Researcher: The target is a bacterial protein of the GIY-YIG nuclease family, or possibly one domain of it. The site is a helical surface flanked by a strand and loops, and the starting design is a 63-residue minibinder.

Target sequence: MRRDRRSLIREFKETPRPAGVYRVHNTKNDRSLVGSSANLPGILNRHRFALENGSHLDKQLQADWNRHGAKAFEFEVLDELDLHDDPGFDPTDDLGVLRRMWTEKLVASGARLYKESFRGL

Starting binder: MRRFSRRERRRLIRRFRRIFLRFARKNPEGKMIVDFRGLRIYWFRLPDGRRDYVIIPFEEEEQ

Predicted starting complex, target first:
Amino acid sequence: MRRDRRSLIREFKETPRPAGVYRVHNTKNDRSLVGSSANLPGILNRHRFALENGSHLDKQLQADWNRHGAKAFEFEVLDELDLHDDPGFDPTDDLGVLRRMWTEKLVASGARLYKESFRGL
Amino acid sequence: MRRFSRRERRRLIRRFRRIFLRFARKNPEGKMIVDFRGLRIYWFRLPDGRRDYVIIPFEEEEQ
Repeated sequence: MRRDRRSLIREFKETPRPAGVYRVHNTKNDRSLVGSSANLPGILNRHRFALENGSHLDKQLQADWNRHGAKAFEFEVLDELDLHDDPGFDPTDDLGVLRRMWTEKLVASGARLYKESFRGL
Repeated sequence: MRRFSRRERRRLIRRFRRIFLRFARKNPEGKMIVDFRGLRIYWFRLPDGRRDYVIIPFEEEEQ
């Protein structure tokens, strides 16, 4: 449709879903869970929900959450990729290499990571 | 499976360059070497202070 000018503006403004690399950081012991996702808000919400309900897959992270409480943890985005330039694009490899680079940087700087940070690497 | 196909490699090298350059701006430390599915990525600093990187096939004998 030629009359999508308004729709295009909304699309540019409203629909970008941030994809990239995130961290769940335990500030009591400086240990982090690092991962990547094509939907950063979604994955961070899932981690928070799982930790709040006692069901997180990383048992050590869950134990630390139970011990130190939610206030000890910071949820943050380390880096983003723009994935909507090409709707046929599969971001799996881009996200994989970006996660690998962030993991390497963090480990090289002395960070300790929860074991689920290495799943699939 | 352990290596990207020739067509995949061509396409991904361009995308990986952009990813690595963005990463380097946030991480101005020296150099980094990362291997991913048969591609080796080096980040380094040029003599004029700019940052750049190279992507080469991991299984040498290079191309």

How do the two meet?

Modeller: The binder lays its first helix and first strand against the target's Asp93 to Lys105, where charged residues border a hydrophobic patch of Val97, Leu98, Met101 and Trp102. Residues numbered 79 and above are always the target's, and lower numbers are the binder's. All structures and changes in binding here are computed, not measured. Each mutant is compared with the template, the best design so far.

Researcher: Ile19, in the binder's helix, rests on the target's Leu81, Asp94, Val97 and Leu98, while Gly30, in a loop, has no steady contact. Do you estimate that I19L/G30D strengthens, weakens or preserves binding?

Modeller: Roughly preserves it, by this estimate, so the template stays. Leu19 trades Leu81 for Met101, and Asp30 stays clear of the target. Both mutations could be neutral, or their effects could cancel.

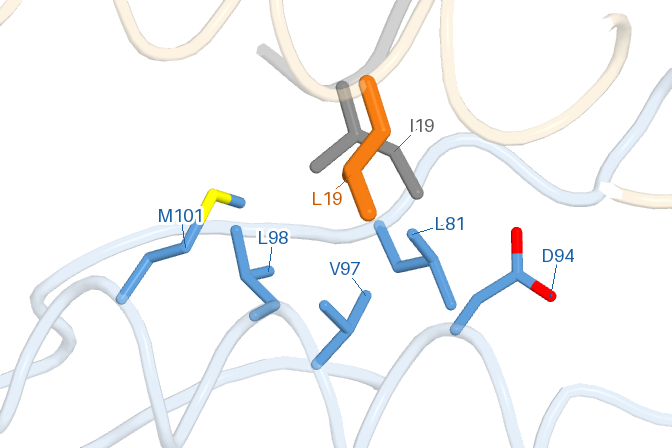
I19L beside Leu81, Asp94, Val97, Leu98 and Met101, with the old side chain gray, the new one orange and the target's residues blue. Dashes in these pictures mark polar contacts in a single prediction; the text goes by what most predictions agree on, which may be fewer bonds.

Researcher: Loop residue Asn27 hydrogen-bonds to the target's Lys105, and Val34, on the first strand, packs against Arg100 and Met101. Is N27H/V34I predicted to bind less well than the template?

Modeller: No, it is predicted to bind better, and becomes the template. His27 loses the hydrogen bond but lies against Trp102 and Lys105, while Ile34 also reaches Glu104. Larger side chains may cover this end of the site more fully, though neither mutation can take sole credit.

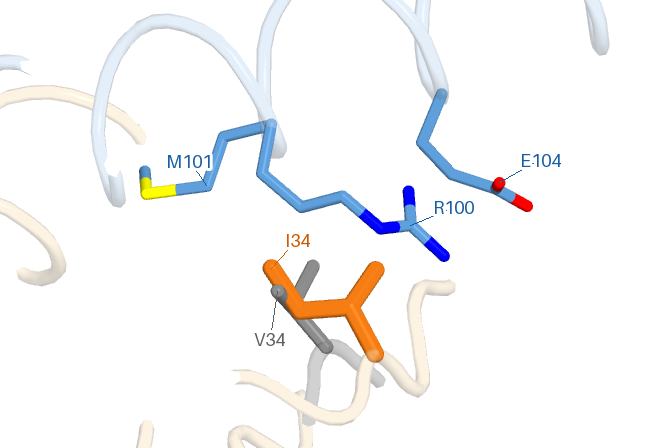
V34I with the target's Arg100, Met101 and Glu104.

Researcher: Phe4, in a loop, leans on the target's Asp93. Helix residue Arg15 touches Phe89 and forms a salt bridge with Asp94. Is F4K/R15K a predicted gain in affinity?

Modeller: No, predicted affinity falls sharply, and no reliable bound arrangement emerges. Lysine lacks both phenylalanine's ring and arginine's flat, hydrogen-bonding head, so positive charge alone may not satisfy this acidic edge. Either mutation could be responsible.

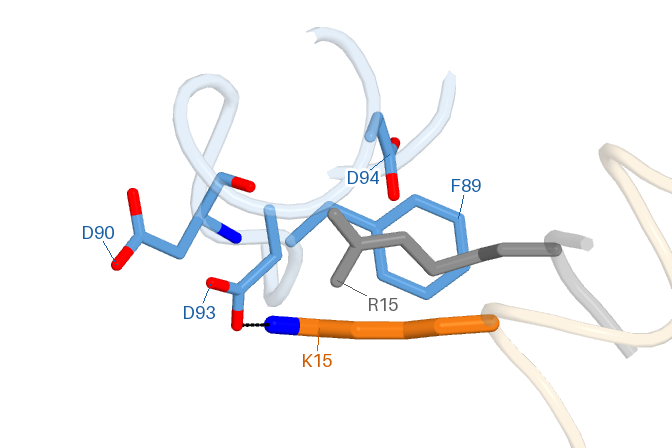
R15K with the target's Phe89, Asp90, Asp93 and Asp94.

Researcher: Ile41, on the second strand, only grazes the target's Val97. In your view, does I41L make the binder stick better?

Modeller: Yes, it improves predicted binding and joins the template. Leu41 still just brushes Val97, but Phe36 now meets the target's Leu121, and Glu29 forms a salt bridge with Lys105. The benefit may be indirect, with leucine's different branching letting nearby parts of the binder settle.

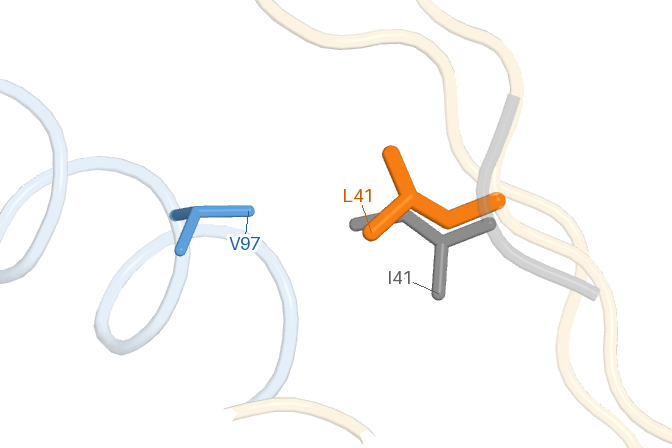
I41L with the target's Val97.

Researcher: Gly30 makes no lasting contact with the target. Would G30D alone strengthen, weaken or preserve binding?

Modeller: Strengthen it, by this estimate, so it is carried forward. Asp30 makes no steady contact either, yet His27 gains a hydrogen bond to Lys105 and Leu41 now packs on Val97. Replacing flexible glycine may steady the loop.

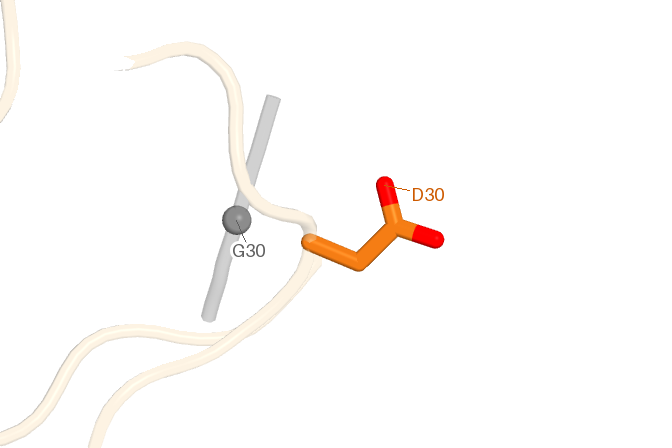
G30D, with no target residue near enough to draw.

Researcher: His27 touches the target's Trp102 and hydrogen-bonds to Lys105. Met32, on the first strand, lies across Met101, Glu104 and Lys105. Does H27M/M32W bind less well than the template?

Modeller: Yes, far less well in the prediction, which cannot place it with confidence. Methionine cannot reproduce histidine's hydrogen bond, and a rigid tryptophan may crowd the space that Met32 fits. The two effects cannot be separated.

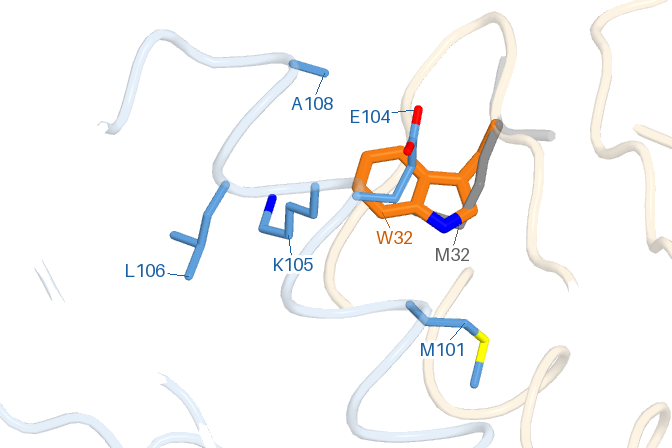
M32W overlaid on the template's pose, with the target's Met101, Glu104, Lys105, Leu106 and Ala108.

Researcher: Leu41 now sits against the target's Val97. Is L41P expected to raise affinity?

Modeller: No, it greatly reduces predicted affinity, leaving no trustworthy model of the complex. Proline lacks the backbone NH used in strand pairing and restricts the backbone's shape, so it probably disturbs the binder's sheet as well as shortening the side chain.

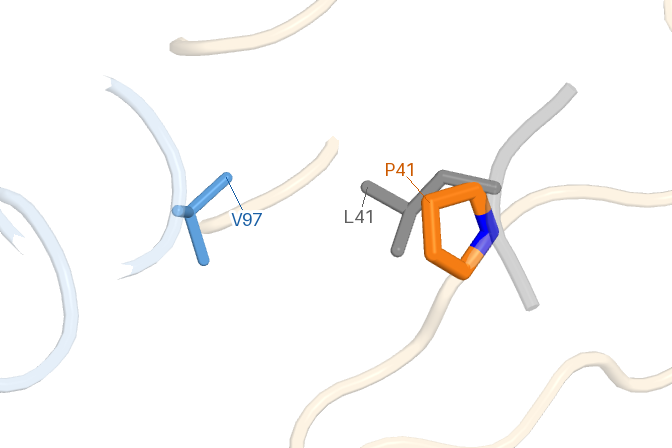
L41P with the target's Val97.

Researcher: Phe23, in the helix, packs against the target's Met101, Trp102 and Lys105. Does F23V help the binder hold on?

Modeller: No, it makes predicted binding much worse, and the binder's position becomes uncertain. Valine is hydrophobic too, but probably too short to fill the ring's place, and it is less comfortable in a helix.

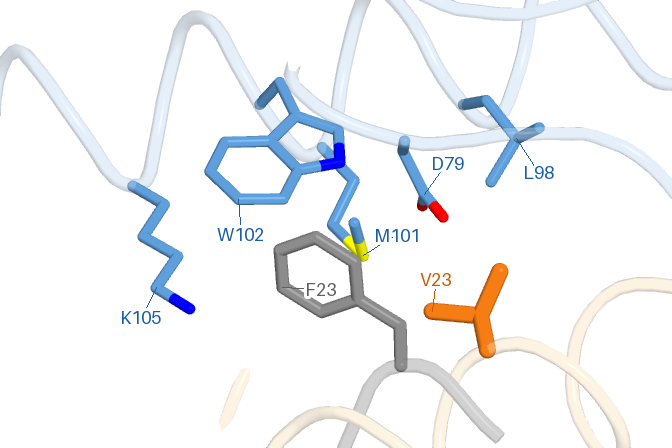
F23V with the target's Asp79, Leu98, Met101, Trp102 and Lys105.

Researcher: Arg22, also in the helix, forms a salt bridge with the target's Asp79. What is your best estimate for R22Y: stronger, weaker or unchanged binding?

Modeller: Much weaker, by this estimate, with no convincing placement on the target. Tyrosine is uncharged and cannot keep the salt bridge, which suggests that this acidic strand needs a positive partner.

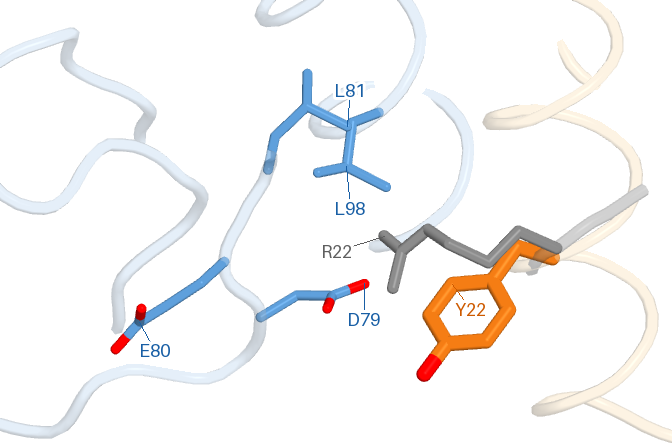
R22Y overlaid on the template's pose, with the target's Asp79, Glu80, Leu81 and Leu98.

Researcher: Neither Arg9 in the helix nor Asp52 on the third strand touches the target steadily. Does R9Q/D52E bind less well than the template?

Modeller: No, it is predicted to bind better, and both mutations enter the template. Gln9 and Glu52 also stay off the target, so contacts do not explain the gain.

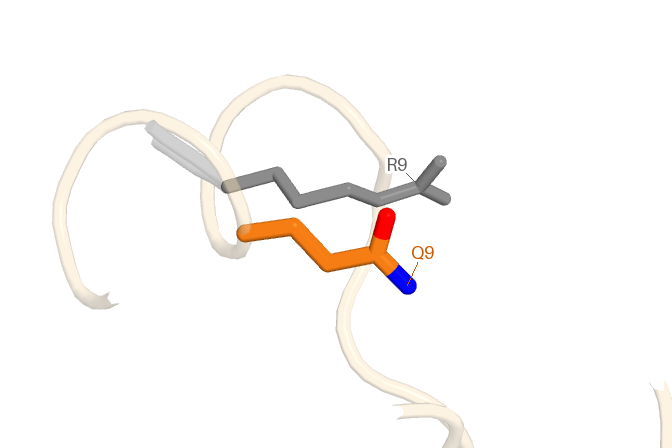
R9Q, with no target residue within drawing range.

Researcher: Helix residue Phe16 rests on the target's Asp93 and Val97, and Ile33, on the first strand, skims Glu104. Does F16M/I33T gain affinity?

Modeller: No, it is predicted to lose a great deal. Met16 keeps Val97 but loses Asp93, while Thr33 still skims Glu104. Phe4 and Leu41 slip off their partners and His27 loses its hydrogen bond, despite gains such as an Arg18 salt bridge to Asp94. Removing the ring may unsettle the interface, but this pair cannot establish that.

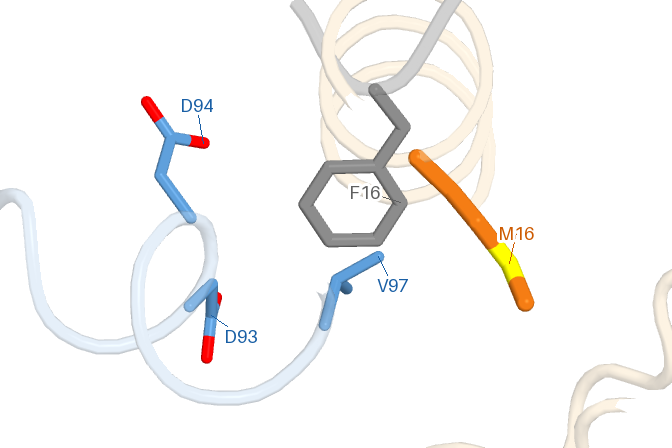
F16M with the target's Asp93, Asp94 and Val97.

Researcher: Given Ile33's faint contact with the target's Glu104, does I33T by itself make the binder stick better?

Modeller: No, predicted binding stays roughly where it was, and the template keeps isoleucine. Thr33 only grazes Arg100 and Glu104, and its similar branching probably suits the strand. That points to F16M as the likelier cause of the previous loss.

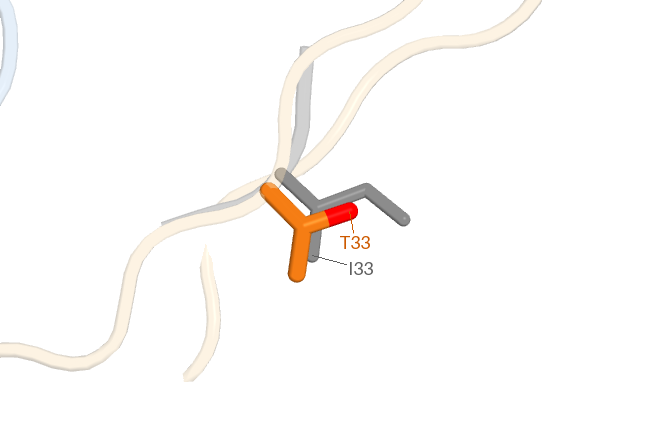
I33T, with no target residue close enough to show.

Researcher: Ile19 still contacts the target's Leu81, Asp94, Val97 and Leu98, and loop residue Asp48 has no steady partner there. Does I19L/D48S strengthen, weaken or preserve binding?

Modeller: Weakens it, by this estimate. Leu19 gives up Val97 and Leu98 and picks up Met101, which the binder's Met32 no longer touches. Ser48 stays off the target, so suspicion falls on Leu19, without proof.

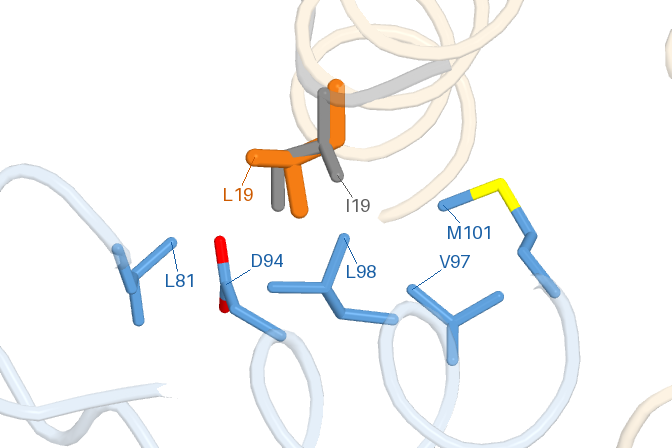
I19L with the target's Leu81, Asp94, Val97, Leu98 and Met101.

Researcher: Arg37, in a loop, forms a salt bridge with the target's Asp93, and Ile19 sits on the hydrophobic patch. Does I19L/R37K bind less well than the template?

Modeller: Yes, much less well, as modelled. Lys37 keeps the salt bridge, but Leu19 swaps Leu81 for Met101. Arg22 loses a hydrogen bond to Glu80's backbone, and Leu41 leaves Val97. The helix may sit differently, although these changes do not clearly explain so large a drop.

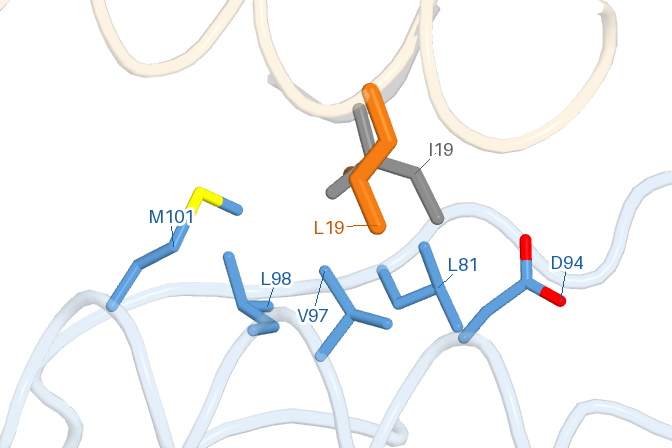
I19L among the target's Leu81, Asp94, Val97, Leu98 and Met101.

Researcher: Take I19L alone, replacing the isoleucine that spans the target's Leu81, Asp94, Val97 and Leu98. Is that a gain in affinity?

Modeller: No, it reduces predicted affinity. Leu19 exchanges Val97 for Met101, and Met32 again loses Met101. Leucine is the same size but branches farther from the backbone, which seems to fit less well. In the earlier, neutral I19L/G30D mutant, Asp30 may have offset this cost.

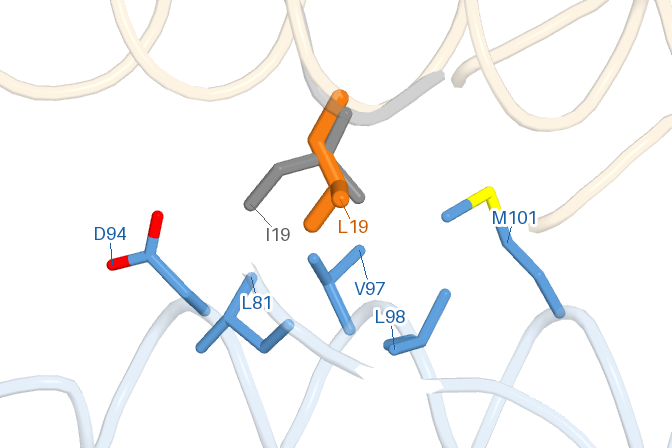
I19L against the target's Leu81, Asp94, Val97, Leu98 and Met101.

Researcher: Phe4 leans on the target's Asp93, with Ile19 on the same patch as before. Would you expect F4Y/I19L to stick better?

Modeller: No, it makes predicted binding worse. Tyr4 hardly reaches Asp93, and Leu19 trades Leu81 for Met101. Arg15 and Phe16 gain packing against Asp94, but Arg22 lets go of Glu80 and Leu41 of Val97. Since I19L alone is unfavorable, tyrosine's own effect is unclear.

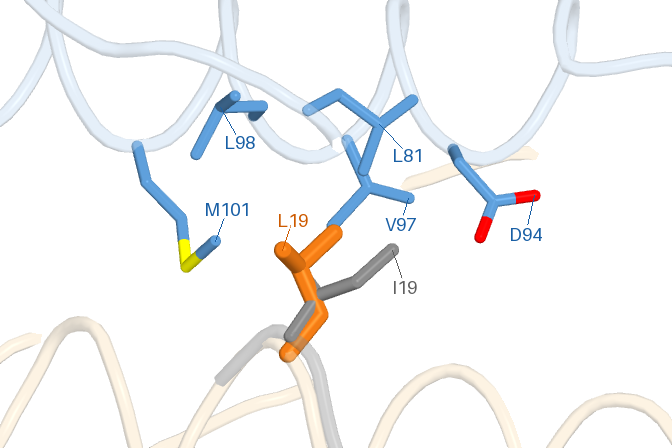
I19L next to the target's Leu81, Asp94, Val97, Leu98 and Met101.

Researcher: Arg37 pairs with the target's Asp93. By your estimate, does R37K alone strengthen, weaken or preserve binding?

Modeller: It roughly preserves predicted binding, so the template is unchanged. Lys37 keeps the salt bridge, and Phe36 comes against Asp93 as Phe4 leaves it. Either positive side chain seems adequate while Ile19 is in place.

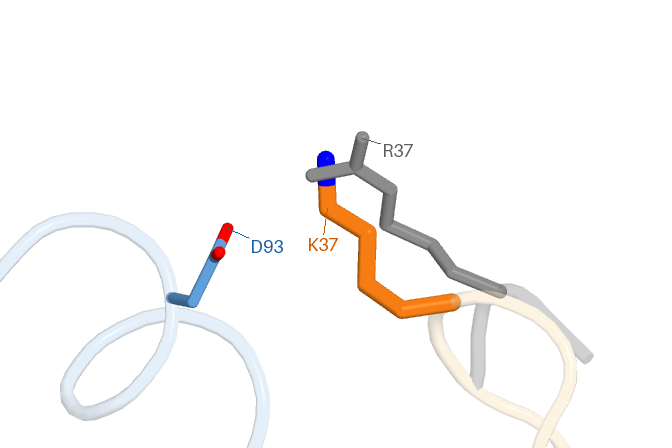
R37K with the target's Asp93.

Researcher: Which design comes out best overall?

Modeller: The one carrying R9Q/N27H/G30D/V34I/I41L/D52E. It is predicted to bind far better than the starting design, with a confidently modelled interface.

Final binder: MRRFSRREQRRLIRRFRRIFLRFARKHPEDKMIIDFRGLRLYWFRLPDGRREYVIIPFEEEEQ

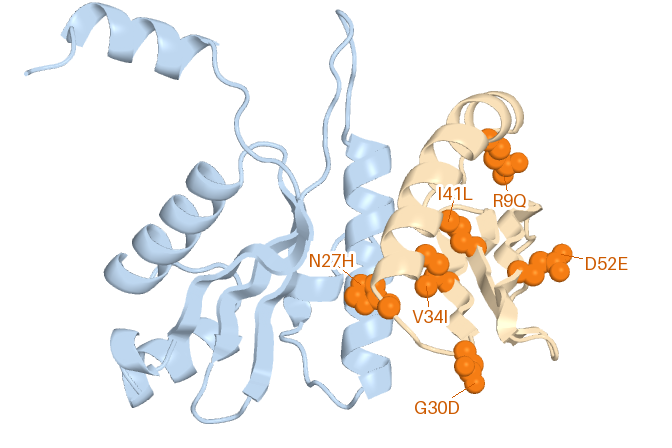
The whole final complex, with the target pale blue, the binder pale orange and the side chains that differ from the start as orange spheres.

Researcher: What does this target want from a binder?

Modeller: The predictions favor well-fitted hydrophobic side chains over the target's Val97, Leu98, Met101 and Trp102. That means a large ring at binder position 23, probably another at 16, isoleucine at 19 and leucine at 41. His27 and Ile34 are favored as a pair, with Met32 retained between them.

Around that patch, the models favor opposite charges: Arg22 for the target's Asp79, probably Arg15 for Asp94, and arginine or lysine at 37 for Asp93, while Glu29 meets Lys105. Away from the interface, they prefer Asp30 to glycine, and Gln9 with Glu52.

They argue against shrinking Phe23, replacing Arg22 with tyrosine, putting proline in the second strand, or combining F4K/R15K or H27M/M32W. They also disfavor leucine at 19, where shape appears to matter even when size and hydrophobicity are unchanged.